User: The target is a DUF4258 domain-containing protein from a Candidatus Woesearchaeota archaeon, possibly just one domain of it, and the binder is a nanobody. Both are numbered sequentially, with no antibody scheme.

Target: MKFSNIIIEDKIKEKILTKHRVEAEEIKRVLLSNPLVLRAKYERYMAIGKDEIYLTIIFESKKDITSIITAYHSSEAQIKLYKKKKF

Starting design: QVQLQESGGGLVQPGGSLRLSCAASGLTDDPYAMGWFRQAPGKEREFVAMINIIFNSTDYADSVKGRFTISRDNGKNTVYLQMDSLKPEDTAVYYCAASSDVEVTDYRPSTIKSWGQGTQVTVSS

A model of the two together, with the target as the first chain:
């Protein structure tokens, strides 16, 4: 999945930075790193990927626009899944 | 295939509580979802609760919402079902269930490939 139109609203940026210590540029770099993408419930998606660290990113995709809902450091189970599927 | 070991069943009075445990072990794959189904005499096996550790989500059957709580032990493949406010209609054999297919999110008996042997829960005055 390619990510060319990534939108992170300012309130969401502040929440992610404050609560999870993840910067918007880290989210964008991980999305551009060819992450593992899973389809979740209610038309949401989960991306698991690594640029410098492993991040899990929850997003919606509509009309080629990627809207970030949240992001956080990946759990051990998510990292294991990424490694199984990508390597 | 993962091996599942249930514990915690028993006899309890209506309004009482029980806590079920299920430990998963296996040499090849850790499960991505674990939970509980139950089967009362003369009925089909039905979904009770499931936790997915990849999506960090929980699902409950409507009949147990607000009374049952599923949780997991961080770092181990063990899940718990806390059953409060038990009713006679909760009487059943409770089966631990596990799925290693991350793409399966519709938890039906036909989509579950790993089952425990079951533990009896009896709610009777």
């Amino acid at each position: 999945m390619k990510f060319s139109n990534i939108i992170i609203e300012d309130k969401i940026k502040e929440k992610i930075l404050t609560k999870h210590r993840v910067e918007a540029e880290e989210i964008k770099r991980v999305l551009l790193s060819n992450p593992l993408v899973l389809r979740a419930k209610y038309e949401r998606y989960m991306a698991i990927g690594k640029d410098e660290i492993y991040l899990t990113i929850i997003f919606e995709s509509k009309k080629d626009i990627t809207s970030i809902i949240t992001a956080y450091h990946s759990s051990e189970a998510q990292i294991k899944l990424y490694k199984k599927k990508k390597f | 295939q993962v091996q599942l070991q249930e514990s915690g069943g028993g006899l309890v009075q209506p309004g009482g509580s029980l806590r079920l445990s299920c430990a998963a072990s296996g040499l090849t794959d850790d499960p991505y979802a674990m939970g509980w189904f139950r089967q009362a005499p003369g009925k089909e096996r039905e979904f009770v609760a499931m936790i997915n550790i990849i999506f960090n989500s929980t699902d409950y059957a409507d009949s147990v919402k607000g009374r049952f709580t599923i949780s997991r032990d961080n770092g181990k493949n063990t899940v718990y079902l806390q059953m409060d406010s038990l009713k006679p209609e909760d009487t059943a054999v409770y089966y631990c269930a596990a799925s290693s297919d991350v793409e399966v999110t519709d938890y039906r008996p036909s989509t579950i490939k790993s089952w425990g042997q079951g533990t009896q829960v009896t709610v009777s005055s």

How does the starting design sit?

Advisor: It spans a helical stretch of the target and the neighbouring strands. In CDR2, binder I53 rests on target A77, while I54 lies against A77, Q78 and L81 and hydrogen-bonds to Q78 through its backbone. Binder F55 covers strand residues L38, A40 and M46, and D59 forms a salt bridge with K41. From CDR1, Y32 meets target L81 and D29 pairs with K84; from CDR3, V102 touches L38 and L81.

Every structure and binding effect here is computed, not measured. Each design is compared with the incumbent, the best design so far.

User: What happens with D30Q and I54Y together in the binder?

Advisor: By the model, this design is far less likely to bind. In the starting design, CDR1's D30 only grazes target K80, whereas I54 sits closely against the helix. The new design has no reliable pose, so its contacts cannot be read. A bulky tyrosine may not fit at 54, but the two replacements cannot be separated here.

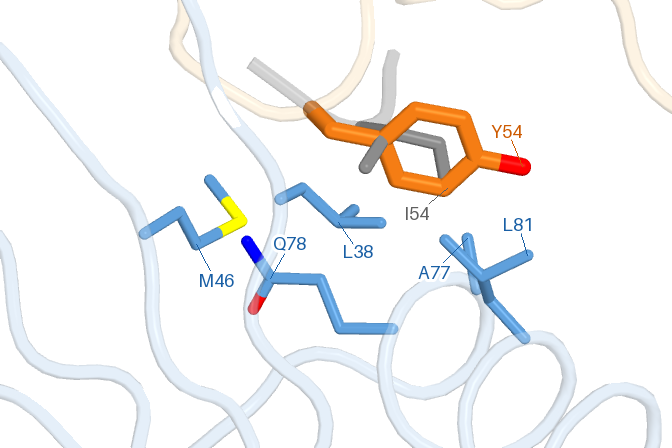
I54Y beside target L38, M46, A77, Q78 and L81, with the old side chain gray, the new one orange and target residues blue. In every panel, a dashed line is a polar contact in that particular model; the text follows the consensus of the predictions, so the two can differ.

User: And T28Y, in CDR1?

Advisor: The model makes it less likely to bind than the starting design. Neither threonine nor tyrosine keeps a steady contact with the target, so the contacts do not explain the drop.

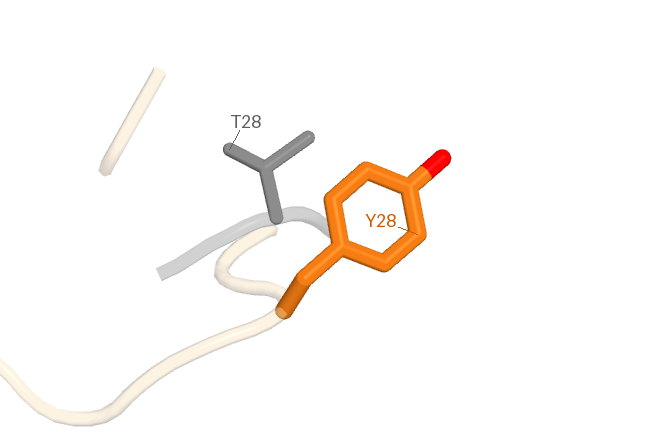
T28Y, with the old binder laid onto the new pose and no target residue near enough to draw.

User: What does F55I do?

Advisor: Binding becomes less likely, by the model. Phenylalanine covers target L38, A40 and M46, while isoleucine merely brushes R39 and M46. Both are hydrophobic, but isoleucine is shorter and branches near the backbone, so it probably lacks the reach for this patch.

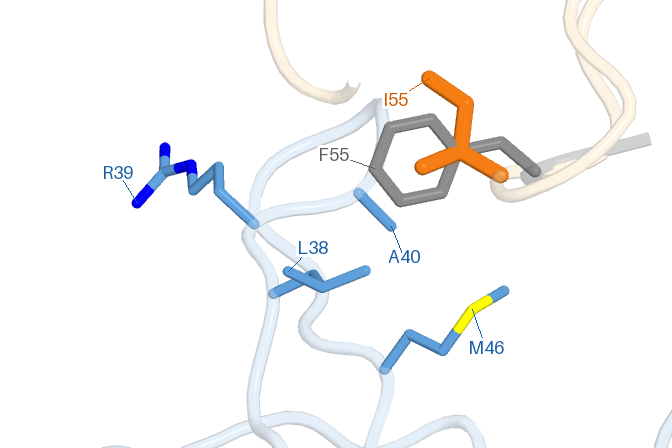
F55I with target L38, R39, A40 and M46.

User: How about its CDR2 neighbour, with N56Y?

Advisor: This design is about as likely to bind as the incumbent, by the model. Asparagine makes only glancing contact with target Y72 and Q78, and tyrosine settles against Y72. That extra packing appears to add little, and the starting design stays.

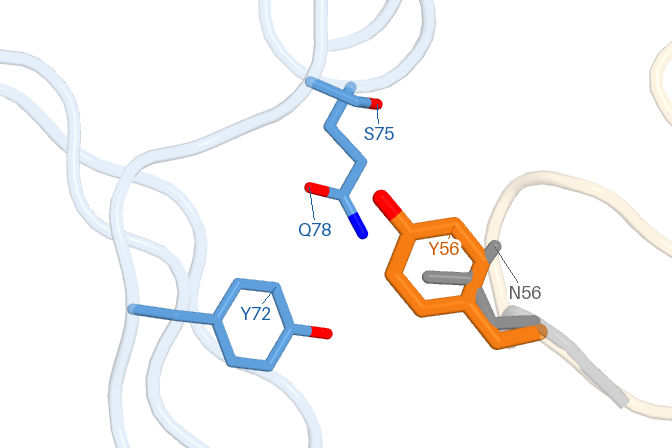
N56Y with target Y72, S75 and Q78.

User: What about combining Y32R and I53V?

Advisor: The pair leaves the binder less likely to bind, by the model. Arginine at 32 still leans on target L81, as tyrosine does, but valine at 53, one carbon shorter than isoleucine, almost loses A77. Either the thinner packing or a positive charge near the lysine-rich helix could be responsible.

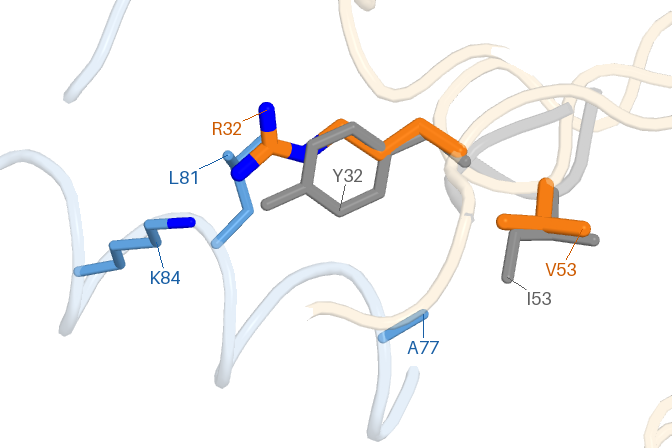
Y32R and I53V with target A77, L81 and K84.

User: What if position 56 takes N56E?

Advisor: By the model, it is more likely to bind. The faint contacts of asparagine give way to a hydrogen bond between glutamate and target Y72. A longer side chain ending in a carboxylate is well suited to accept a bond from a tyrosine hydroxyl, which may explain the gain. In CDR3, binder T105 also comes to rest on target K41, while V102 lets go of L81. N56E is carried forward in the new incumbent.

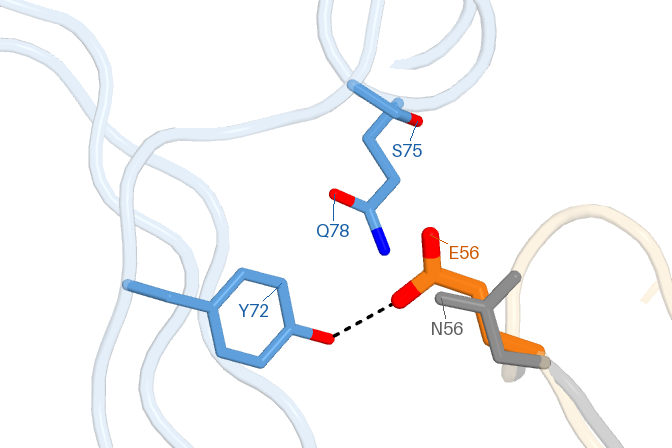
N56E with target Y72, S75 and Q78.

User: On that background, how do Y32E and I54S fare?

Advisor: Together they make binding far less likely, by the model. In the incumbent, both Y32 and I54 contact target L81, and I54 also covers A77 and Q78. With glutamate and serine, no dependable pose emerges. Stripping away so much nonpolar surface is a plausible cause, though neither replacement can be blamed individually.

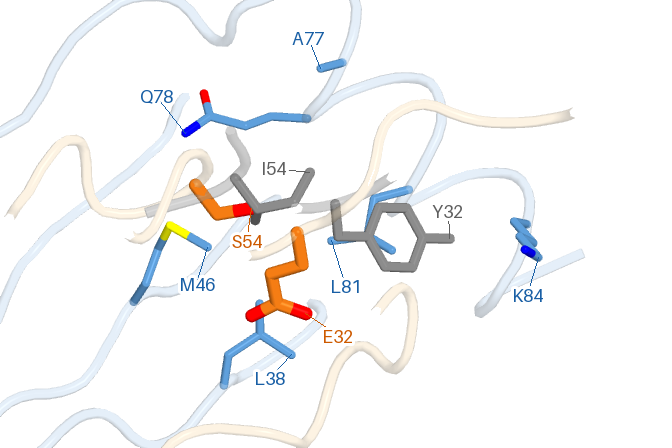
I54S and Y32E with target L38, M46, A77, Q78, L81 and K84.

User: And reversing the charge with E56R?

Advisor: The model rates this design less likely to bind. Arginine lies against target Y72 but lacks glutamate's hydrogen bond, and a renewed contact between binder I53 and target A77 does not compensate. Taken with N56Y, this suggests that bonding to Y72 matters more than simply touching it. E56 stays.

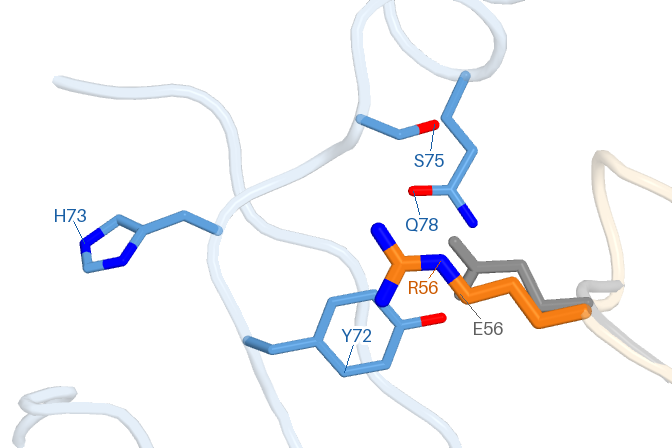
E56R with target Y72, H73, S75 and Q78.

User: What comes of D29Q with I54Y?

Advisor: It is far less likely to bind, by the model. The replacements remove the charge behind D29's salt bridge to target K84 and put a large ring where I54 meets the helix. No trustworthy pose remains. Both designs containing I54Y behave this way, which casts suspicion on the tyrosine without isolating it.

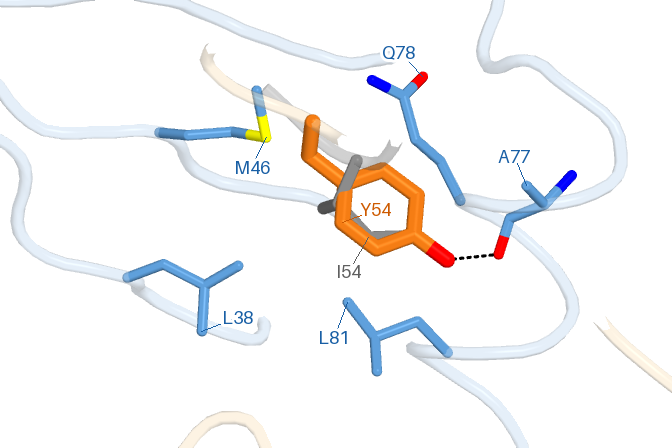
I54Y with target L38, M46, A77, Q78 and L81.

User: What does E103L do in CDR3?

Advisor: By the model, the binder becomes less likely to bind. Glutamate skims target V37, L38 and R39, while leucine holds no steady contact. A polar, negative side chain may suit the surroundings of R39 better, although such light contacts are thin evidence.

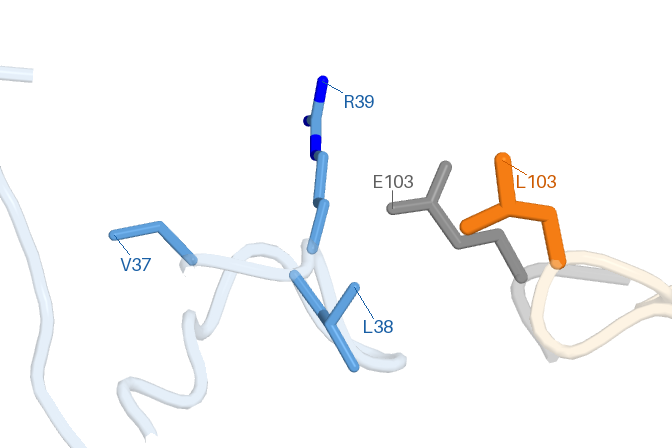
E103L with target V37, L38 and R39.

User: How about F55M and T58I, both in CDR2?

Advisor: This design is more likely to bind, by the model. Methionine covers the same target residues as phenylalanine, L38, A40 and M46; being long and flexible, it can apparently reach where isoleucine cannot. Position 58 has no steady target contact before or after. Nearby, binder I53 regains A77, and E56 adds packing against Y72 and a hydrogen bond to Q78. The loop may be seated better, but the credit cannot be divided. Both replacements join N56E in the incumbent.

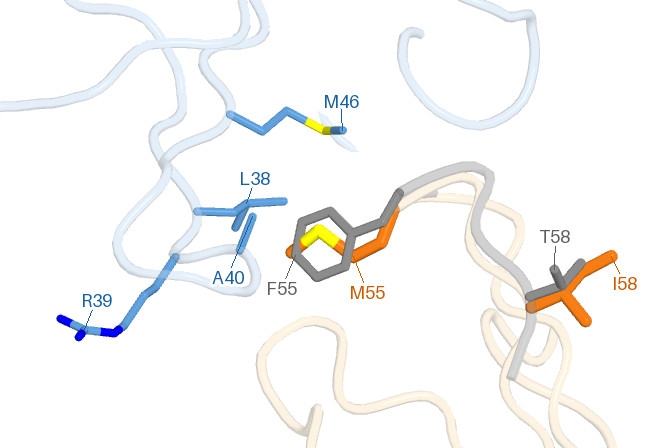
F55M and T58I with target L38, R39, A40 and M46.

User: What about Y32R on its own?

Advisor: Alone, it makes binding less likely, by the model. Tyrosine rests on target L81, whereas arginine now puts its positive charge close to K84 and K85, and binder I53 slips off A77. Repulsion from the lysines is a reasonable inference. It may also contribute to the result with I53V, though that pose keeps the L81 contact.

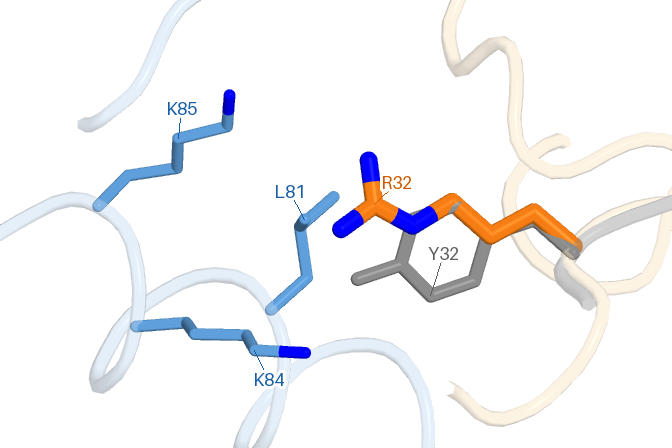
Y32R with target L81, K84 and K85.

User: And D30T, in CDR1?

Advisor: The likelihood of binding is essentially unchanged, by the model. In this incumbent D30 forms a salt bridge with target K80, and threonine makes no lasting contact. The bridge therefore seems dispensable, perhaps because water competes for exposed charges. The incumbent keeps D30.

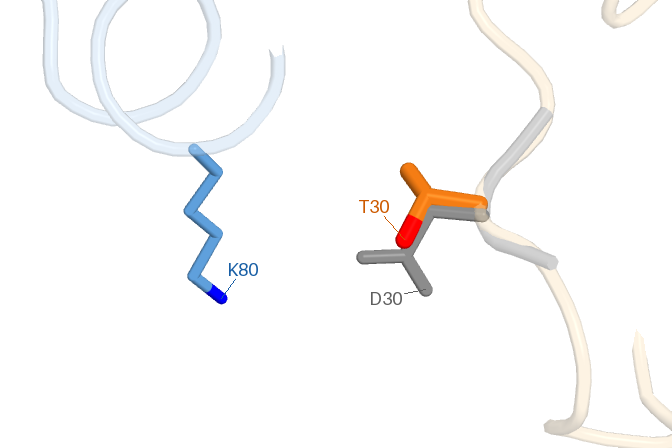
D30T with target K80.

User: What does I54F do?

Advisor: The model finds it far less likely to bind. The incumbent's isoleucine fits against target A77 and L81, with its backbone bonded to Q78; with phenylalanine, the binder cannot be placed with confidence. This single replacement keeps the position hydrophobic, so size or shape is the probable problem, consistent with both I54Y designs.

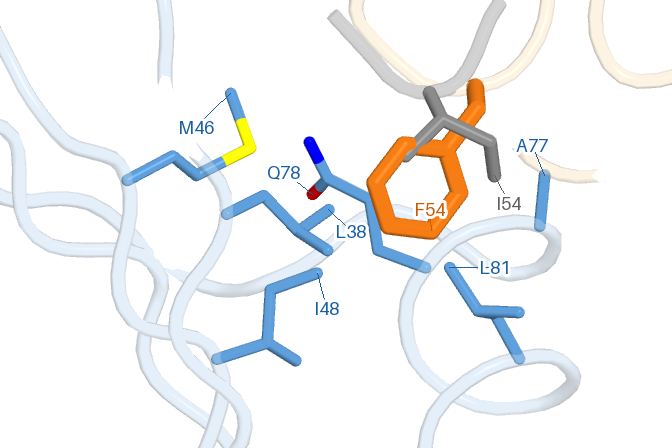
I54F laid onto the earlier design's pose, with target L38, M46, I48, A77, Q78 and L81.

User: How does P31I fare, in CDR1?

Advisor: It is more likely to bind, by the model. Neither proline nor isoleucine makes steady contact with the target, but the neighbouring aspartates swap partners: binder D29 moves from target K84 to K80, and D30 from K80 to K84. Binder I54 also regains its packing against Q78. Removing proline's backbone constraint may let the loop settle differently, an indirect effect. P31I enters the incumbent.

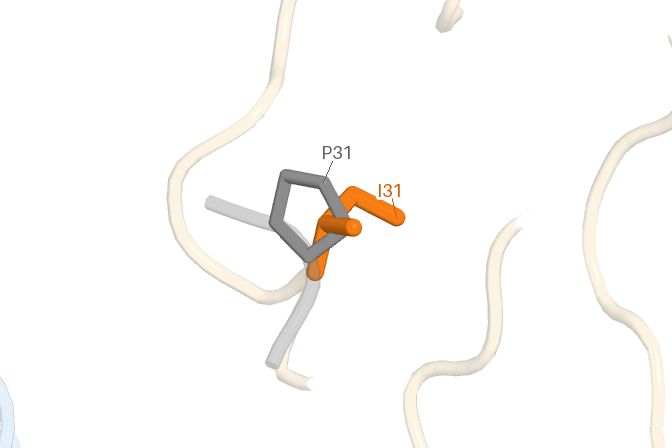
P31I, with no target residue near enough to draw.

User: And I54N?

Advisor: By the model, binding is far less likely. Isoleucine's contacts with target A77, Q78 and L81 and its backbone bond give way to a design with no credible pose. Asparagine is similar in size but polar, so this site seems to need nonpolar character as well as the proper shape. I54 stays.

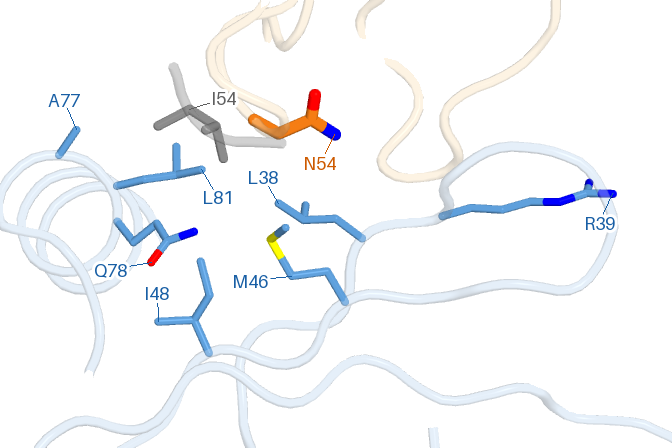
I54N with target L38, R39, M46, I48, A77, Q78 and L81.

User: Which design comes out best overall?

Advisor: The incumbent carrying P31I, F55M, N56E and T58I. By the model, it is far more likely to bind than the starting design, and its interface is predicted with confidence.

Final design: QVQLQESGGGLVQPGGSLRLSCAASGLTDDIYAMGWFRQAPGKEREFVAMINIIMESIDYADSVKGRFTISRDNGKNTVYLQMDSLKPEDTAVYYCAASSDVEVTDYRPSTIKSWGQGTQVTVSS

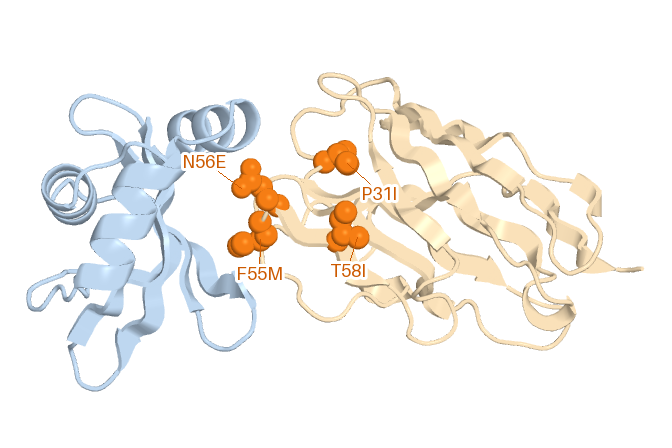
The whole final complex, with the target pale blue, the binder pale orange and the side chains that differ from the start as orange spheres.

User: So what does this target want from a binder?

Advisor: The predictions favor a hydrophobic centre in CDR2 with polar contacts around it. Isoleucine at binder 54, against target A77, Q78 and L81, looks most important: every design that replaces it, whether with an aromatic or a polar residue, loses its pose. Position 55 suits a side chain that reaches across L38, A40 and M46, such as methionine or phenylalanine. Binder I53 covers A77, and Y32 and V102 meet L81.

Around that centre, the predictions favor glutamate at 56 to hydrogen-bond with target Y72, and glutamate at 103, which in the final design lies against L38 and R39 and bonds to the R39 backbone. Binder D59 and T105 engage K41, while D29 and D30 pair with K80 and K84, though D30 appears dispensable when tested before P31I. Isoleucine at 31 seems to help indirectly; isoleucine at 58 is favored only in company with M55.

They disfavor replacing I54, arginine at 32 or 56, isoleucine at 55, leucine at 103 and, for reasons the contacts do not show, tyrosine at 28.